The binder covered a patch on a bacterial nucleoside deaminase made up of an exposed strand, the loop leading into it and a neighbouring helix. Hydrophobic side chains lay along the loop and strand, with arginines and glutamates around them.

Target sequence: MRLAIKQARQNTHYPFGAVIVHEESGRVLAEGVNDIGAIPFLHGEMAAIQNYCQRHGNRGFGETTLYTTAEPCPMCMSAIMWSGIPRVVWGTSINGLIRTGYNQILIPAERVARSSTFYRPLMLTGGVLEEETDALFLKADPPDRKSRHKDG

Starting binder: LRDFKSILRALRLSVANPKIKVQTKLTPDELISMFEEAAKDPEYGEIASALAEAVKRVKAEAEASGEDDEEKIDKALMKAMIKRVKALQ

In silico complex, binder last:
Amino acid sequence: MRLAIKQARQNTHYPFGAVIVHEESGRVLAEGVNDIGAIPFLHGEMAAIQNYCQRHGNRGFGETTLYTTAEPCPMCMSAIMWSGIPRVVWGTSINGLIRTGYNQILIPAERVARSSTFYRPLMLTGGVLEEETDALFLKADPPDRKSRHKDG
Amino acid sequence: LRDFKSILRALRLSVANPKIKVQTKLTPDELISMFEEAAKDPEYGEIASALAEAVKRVKAEAEASGEDDEEKIDKALMKAMIKRVKALQ
Repeated sequence: MRLAIKQARQNTHYPFGAVIVHEESGRVLAEGVNDIGAIPFLHGEMAAIQNYCQRHGNRGFGETTLYTTAEPCPMCMSAIMWSGIPRVVWGTSINGLIRTGYNQILIPAERVARSSTFYRPLMLTGGVLEEETDALFLKADPPDRKSRHKDG
Repeated sequence: LRDFKSILRALRLSVANPKIKVQTKLTPDELISMFEEAAKDPEYGEIASALAEAVKRVKAEAEASGEDDEEKIDKALMKAMIKRVKALQ
């Protein structure tokens, strides 16, 4: 988890960081940080999965755990599911992100996983280092806070 | 054995900090199979056997009561497994 937090600090407004780790050895296989300014759906999890595939190919996901600073949104959870990553660990929940001022799709990662005909996660674990990740999101000053109803 | 170690670590984290929530989509039969295989390893035999028994008990109780709500069964399984890990730590 601490490496995911380190990745997240690279984006002061959207501190969503993720790492993909080989479960048995503890080796970091890929990292990612939110870059929605460059690509509108490039969340930390999406970046980490893309980097994993670039470095290692589309193989070995079953041996990995994805650590992320926040509960994956439905898009990222779907990408995790299609990748076949069986272990997901996060800090701040989707509800926690809303309380800190981020726009979110209000579908928990577990519900996305349950809505699949194929994905059978070994482990979904939330709340890990939640105090640290909550602090990370509270320190950020996302545009979402200031413009929540601006277009609506 | 890898999968067993991952689940055991997550269960231990949840015992130490109840705010940590753990979820799995392995069926009761899959959990029992994994725990019984892990019970063959001398290092994990006691805790793995205890976890297998806890899952069997929840499965039997759900069958006896006619409970088929997957979410309720999953919660009961996790609660039982956490209880056994806490008792044996």

The binder paired its own strand with the target's, making backbone hydrogen bonds to L124 and G126, while its helices reached the charged residues on either side. All structures and binding changes described here were computed, and none was measured.

## Design 1: L26Q

The binder's loop residue L26, which rested against the target's L122, became glutamine. This design came out ahead in the prediction and became the best design so far. Q26 still touched L122 and added a hydrogen bond to the backbone of the target's R120. That polar anchor may have outweighed the loss of a salt bridge between the binder's K25 and the target's E110.

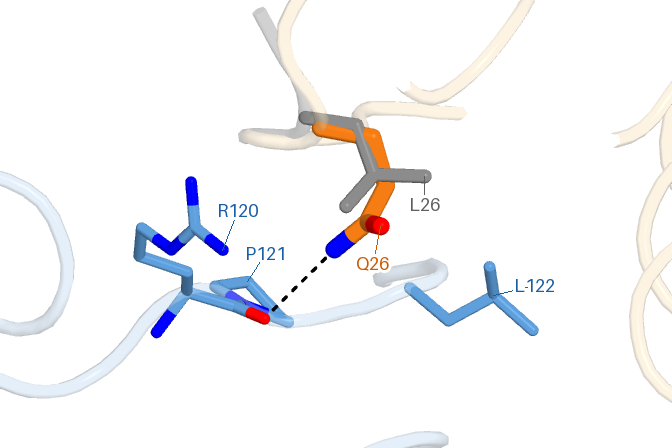
L26Q beside the target's R120, P121 and L122, with the old side chain gray, the new one orange and target residues blue. These views use one predicted model apiece and draw its polar contacts as dashes; the text counts only contacts that most of the models share.

## Design 2: E37D

With Q26 in place, E37 in the binder's second helix was shortened to aspartate. The glutamate had made no lasting contact with the target. The prediction was essentially unchanged, and the mutation was not kept. D37 also stayed clear of the target, which probably explains the indifference.

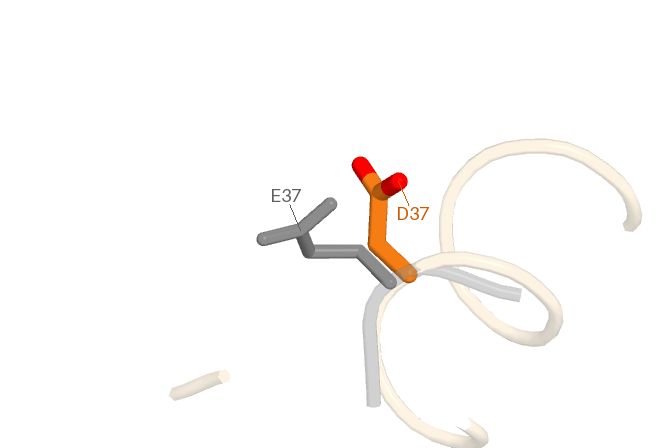
E37D, with no target residue near enough to draw.

## Design 3: Q26M

Methionine replaced the binder's Q26, which touched the target's L122 and bonded to the R120 backbone. The change was expected to hurt, so Q26 stayed. M26 kept the L122 contact but lost the hydrogen bond. Both leucine and methionine trailed glutamine, suggesting that this position benefited from a hydrogen-bond donor.

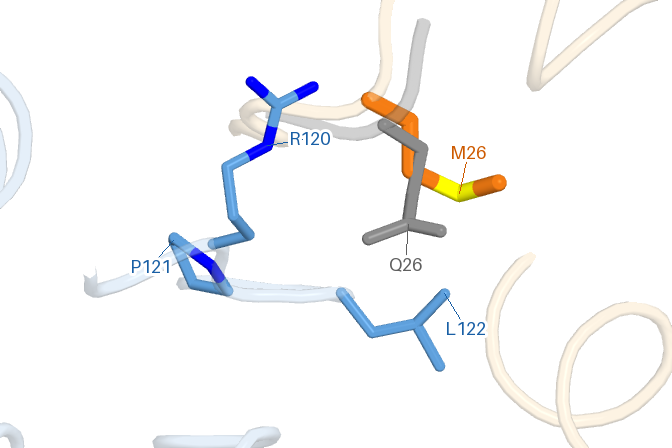
Q26M near the target's R120, P121 and L122.

## Design 4: V22P+K25F

Two binder residues changed together. V22, in the strand, only grazed the target's M123, L124 and T125, while the loop residue K25 lay against R120 and P121 and shared a backbone hydrogen bond with P121. The pair came out far ahead in the prediction, and both were carried forward.

P22 settled against the target's M123, as did the binder's I7, A10 and T24. F25 kept the lysine's contacts and also reached the target's E110, A113, R114 and L124. An aromatic ring can cover both hydrophobic residues and the nonpolar stems of charged ones, a plausible benefit, although neither mutation was tested alone.

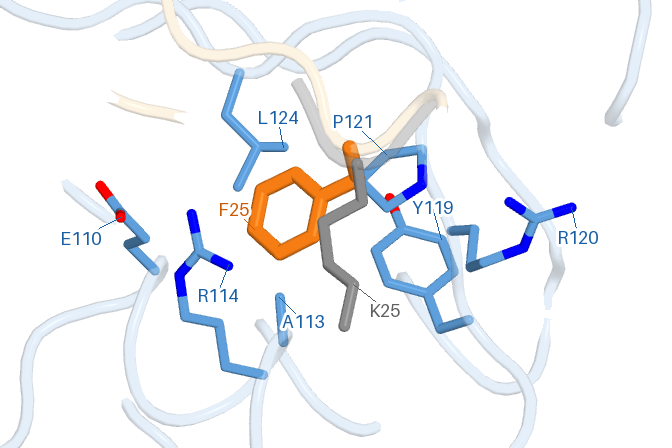
K25F among the target's E110, A113, R114, Y119, R120, P121 and L124.

## Design 5: Q23Y

The binder's strand residue Q23 touched the target's E110 and paired with the L124 backbone. Tyrosine in its place fell far behind in the prediction and was dropped. Y23 kept those contacts and added side-chain packing on the target's W90 and L124. However, the binder's P22 and T24 lost contact with M123, and T24 lost its bond to the L122 backbone, so the ring may have unseated its neighbours.

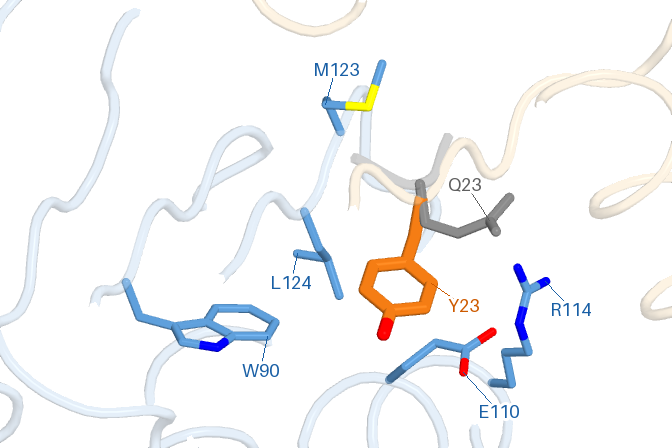
Q23Y with the target's W90, E110, R114, M123 and L124.

## Design 6: M78Q

M78, in the binder's fourth helix, leaned on the target's M123 and was changed to glutamine. This was expected to hurt greatly, and methionine remained. Q78 hardly reached M123, and the binder's F25 and Q26 lost their hydrogen bonds to the target's P121 and R120, though Q26 found the P121 backbone instead. A polar amide was probably a poor partner for the target's methionine.

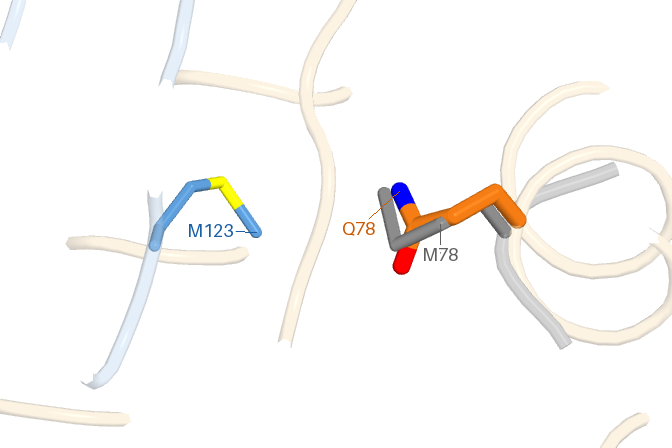
M78Q next to the target's M123.

## Design 7: D3W

In the binder's first helix, D3 formed a salt bridge with the target's R87 and touched L122. Swapping it for tryptophan left the design far behind in the prediction, so D3 was retained. W3 still touched L122, but the salt bridge was gone, along with a hydrogen bond from the binder's S6 to R87. Extra hydrophobic bulk apparently could not replace these polar links.

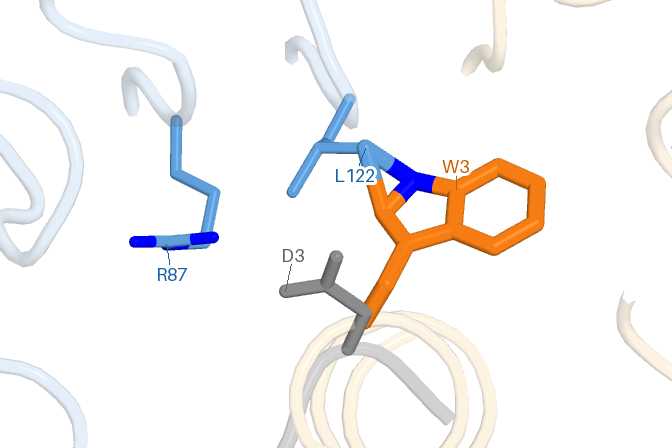
D3W beside the target's R87 and L122.

## Design 8: P22Q

Glutamine was tried in place of the binder's P22, which sat against the target's M123. The design came out behind in the prediction and was set aside. Q22 kept that contact and both touched and hydrogen-bonded to the target's T125. The contacts did not explain the decline, though a long, flexible side chain may have been costly to hold in place.

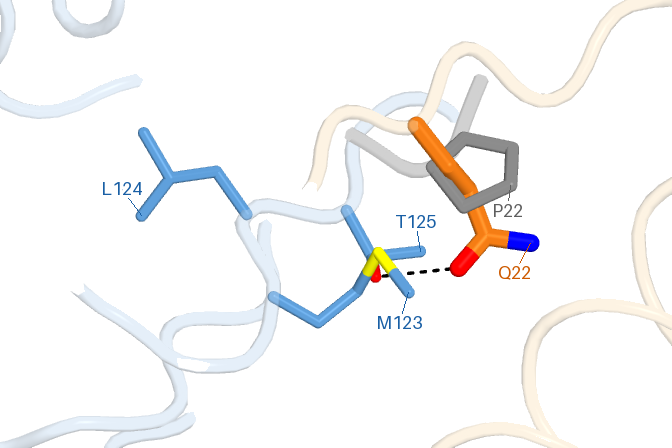
P22Q along the target's M123, L124 and T125.

## Design 9: E71Y

E71, in the binder's fourth helix, made a salt bridge with the target's R111, touched R114 and lay near the like-charged E110. Tyrosine here was expected to hurt substantially and was not adopted. Y71 lay against E110 and R114, but the salt bridge vanished, as did the bonds from the binder's F25 and Q26 to the target's P121 and R120. The lost negative charge was a likely cause.

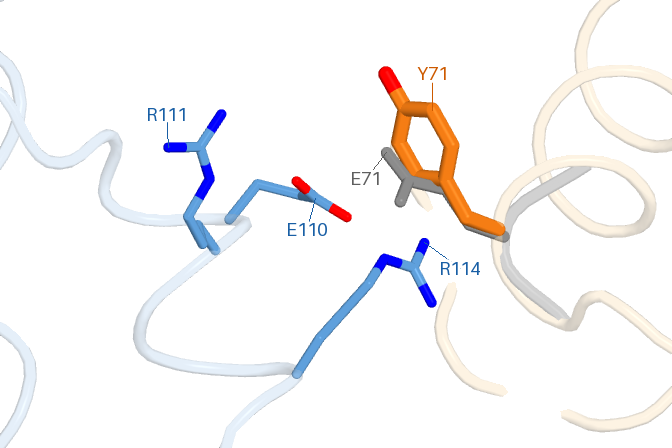
E71Y facing the target's E110, R111 and R114.

## Design 10: E71Q

The same binder glutamate, partner of the target's R111, became glutamine, which is similar in shape but neutral. This too came out far behind in the prediction, and E71 stayed. Q71 touched only R114, the same two loop bonds broke, and the binder's K75 lost a salt bridge to the target's E110. With tyrosine, this suggested that the charge mattered more than relieving repulsion from E110.

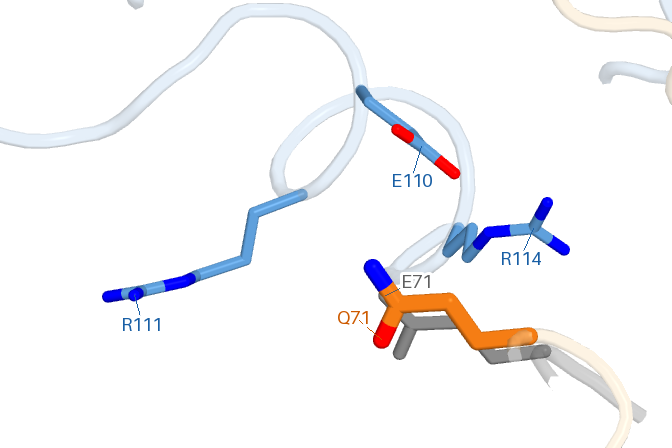
E71Q with the target's E110, R111 and R114.

## Design 11: K21G

The binder's K21, which paired with the target's G126 through its backbone, was cut down to glycine. The design came out about level in the prediction, and lysine was kept. G21 made the same hydrogen bond, so the side chain seemed to contribute little.

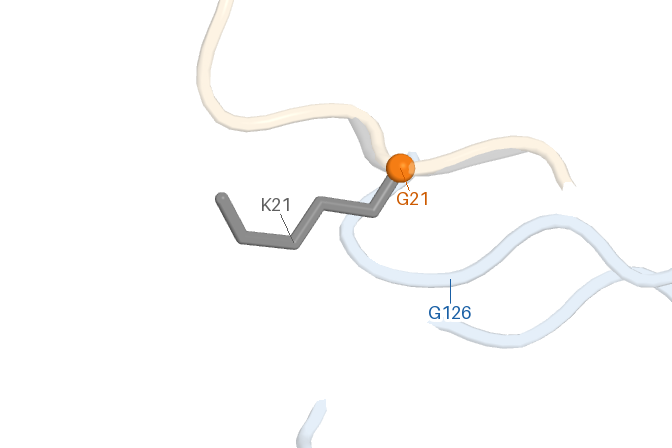
K21G opposite the target's G126.

## Design 12: P22S

The binder's P22, resting on the target's M123, was changed to serine. This was expected to help, and S22 joined F25 and Q26 in the best design so far. Serine kept the M123 contact and hydrogen-bonded to the target's T125, while the binder's R2 gained a contact with E63. Glutamine had also bonded to T125 yet trailed proline, so the advantage may have lain in making that bond with a compact side chain.

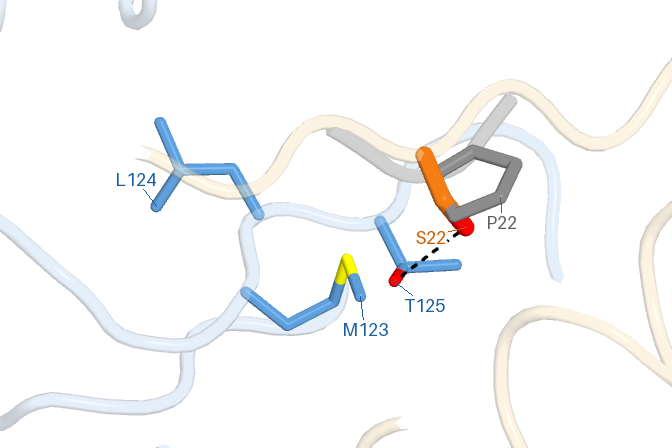
P22S alongside the target's M123, L124 and T125.

## Design 13: D74I

D74, in the binder's fourth helix, lay against the target's R114 and formed a salt bridge with it. With isoleucine there, the design came out far behind in the prediction and was discarded. I74 scarcely met R114, and the binder's E71 and K75 lost their salt bridges to the target's R111 and E110. Removing one charge seemed to loosen a whole network.

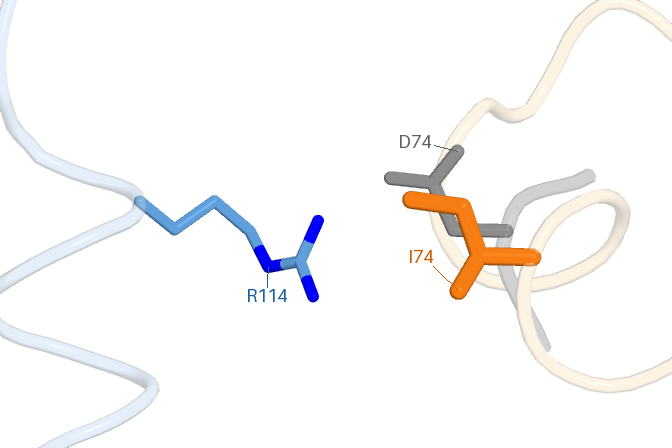
D74I near the target's R114.

## Design 14: K19N

Asparagine replaced the binder's loop residue K19, which only brushed the target's G126 and G127. The mutation was expected neither to help nor to hurt, and was left out. N19 brushed the same residues and E130, probably too lightly to matter.

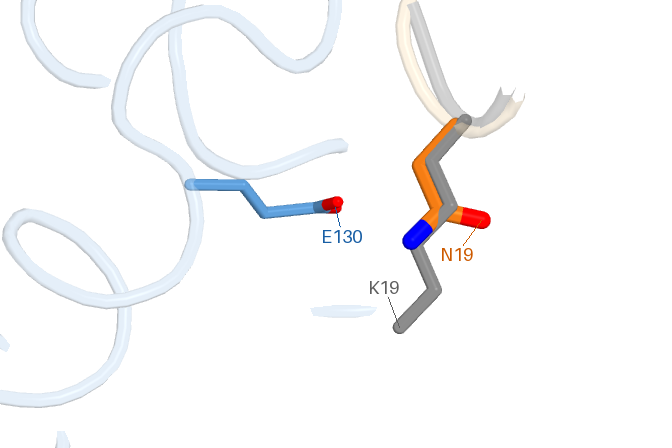
K19N near the target's E130.

## Design 15: K21Y

The binder's K21, paired with the backbone of the target's G126, now became tyrosine. The prediction barely moved, so lysine again remained. Y21 kept the pairing, lay against G126 and the target's W90, and hydrogen-bonded to W90, while the binder's R2 lost its contact with E63. As glycine had also made little difference, the backbone was probably what counted here.

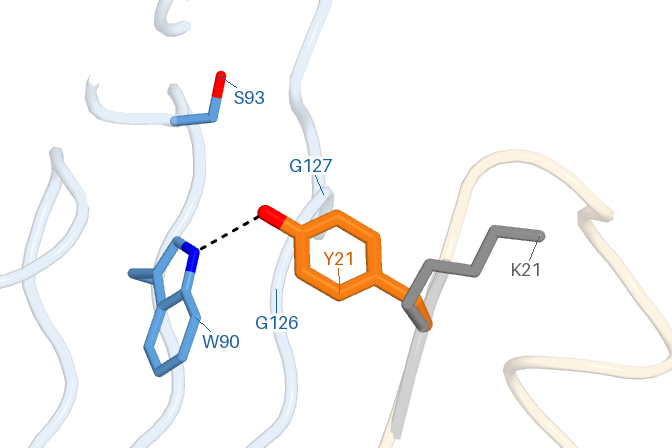
K21Y with the target's W90, S93, G126 and G127.

## Design 16: S6M+M78Y

The binder's S6 had hydrogen-bonded to the target's E23 and R87, and its M78 had touched the target's M123. Changing them to methionine and tyrosine was expected to hurt greatly, and neither change was kept. M6 lay against E23, R87 and L122 without the hydrogen bonds, and Y78 held no lasting target contact. Either loss, or both, could have been responsible.

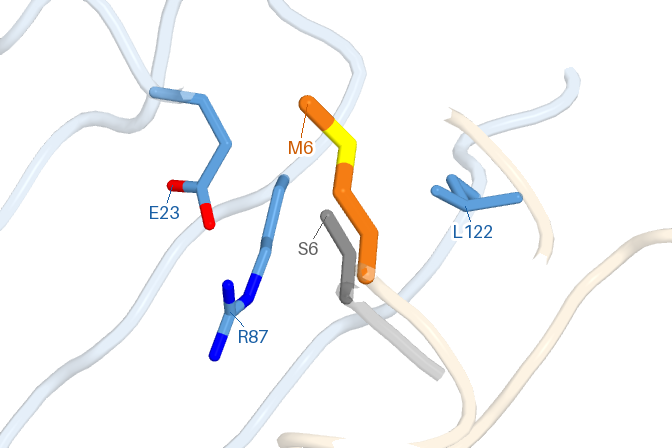
S6M beside the target's E23, R87 and L122.

## Design 17: F25E

Glutamate replaced the binder's F25, whose ring touched the target's E110, A113, R114, R120, P121 and L124. The design came out behind in the prediction, and F25 stayed. E25 gained a hydrogen bond to the R114 backbone but lost contact with E110, A113 and L124. The binder's E71 and K75 also lost salt bridges to R114 and E110. Broad nonpolar coverage appeared to suit this spot better than a negative charge.

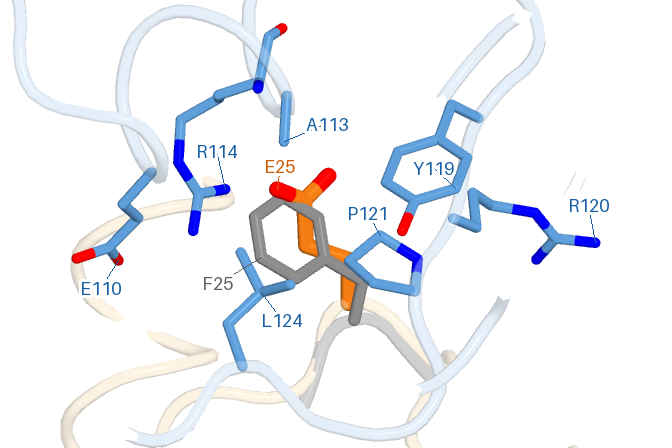
F25E among the target's E110, A113, R114, Y119, R120, P121 and L124.

## What the predictions favored

Design 12 was the best overall. It differed from the start by V22S+K25F+L26Q and came out far ahead of it in the prediction, with a confidently modelled interface.

Final binder: LRDFKSILRALRLSVANPKIKSQTFQTPDELISMFEEAAKDPEYGEIASALAEAVKRVKAEAEASGEDDEEKIDKALMKAMIKRVKALQ

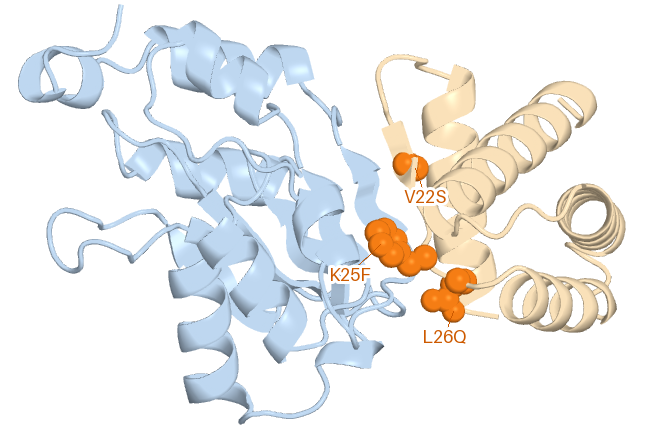
The final complex, with the target pale blue, the binder pale orange and the side chains that differ from the start as orange spheres.

The predictions favored a binder strand paired with the target's L124 and G126, followed by a loop fitted closely to the target. That meant a small hydrogen-bonding residue at binder position 22 for T125, glutamine rather than tyrosine at 23, an aromatic ring at 25 between the target's helix and loop, and an amide at 26 for the R120 backbone. The target's M123 was best met by methionine at binder position 78.

Around this core, the predictions favored acidic side chains at binder positions 3, 71 and 74, facing the target's R87, R111 and R114, and possibly a small polar one at 6. Binder positions 19, 21 and 37 tolerated the changes tried. The changes to avoid were neutralizing those acids, putting a polar residue at 78, and adding bulk at 22 or 23, even where it brought new contacts.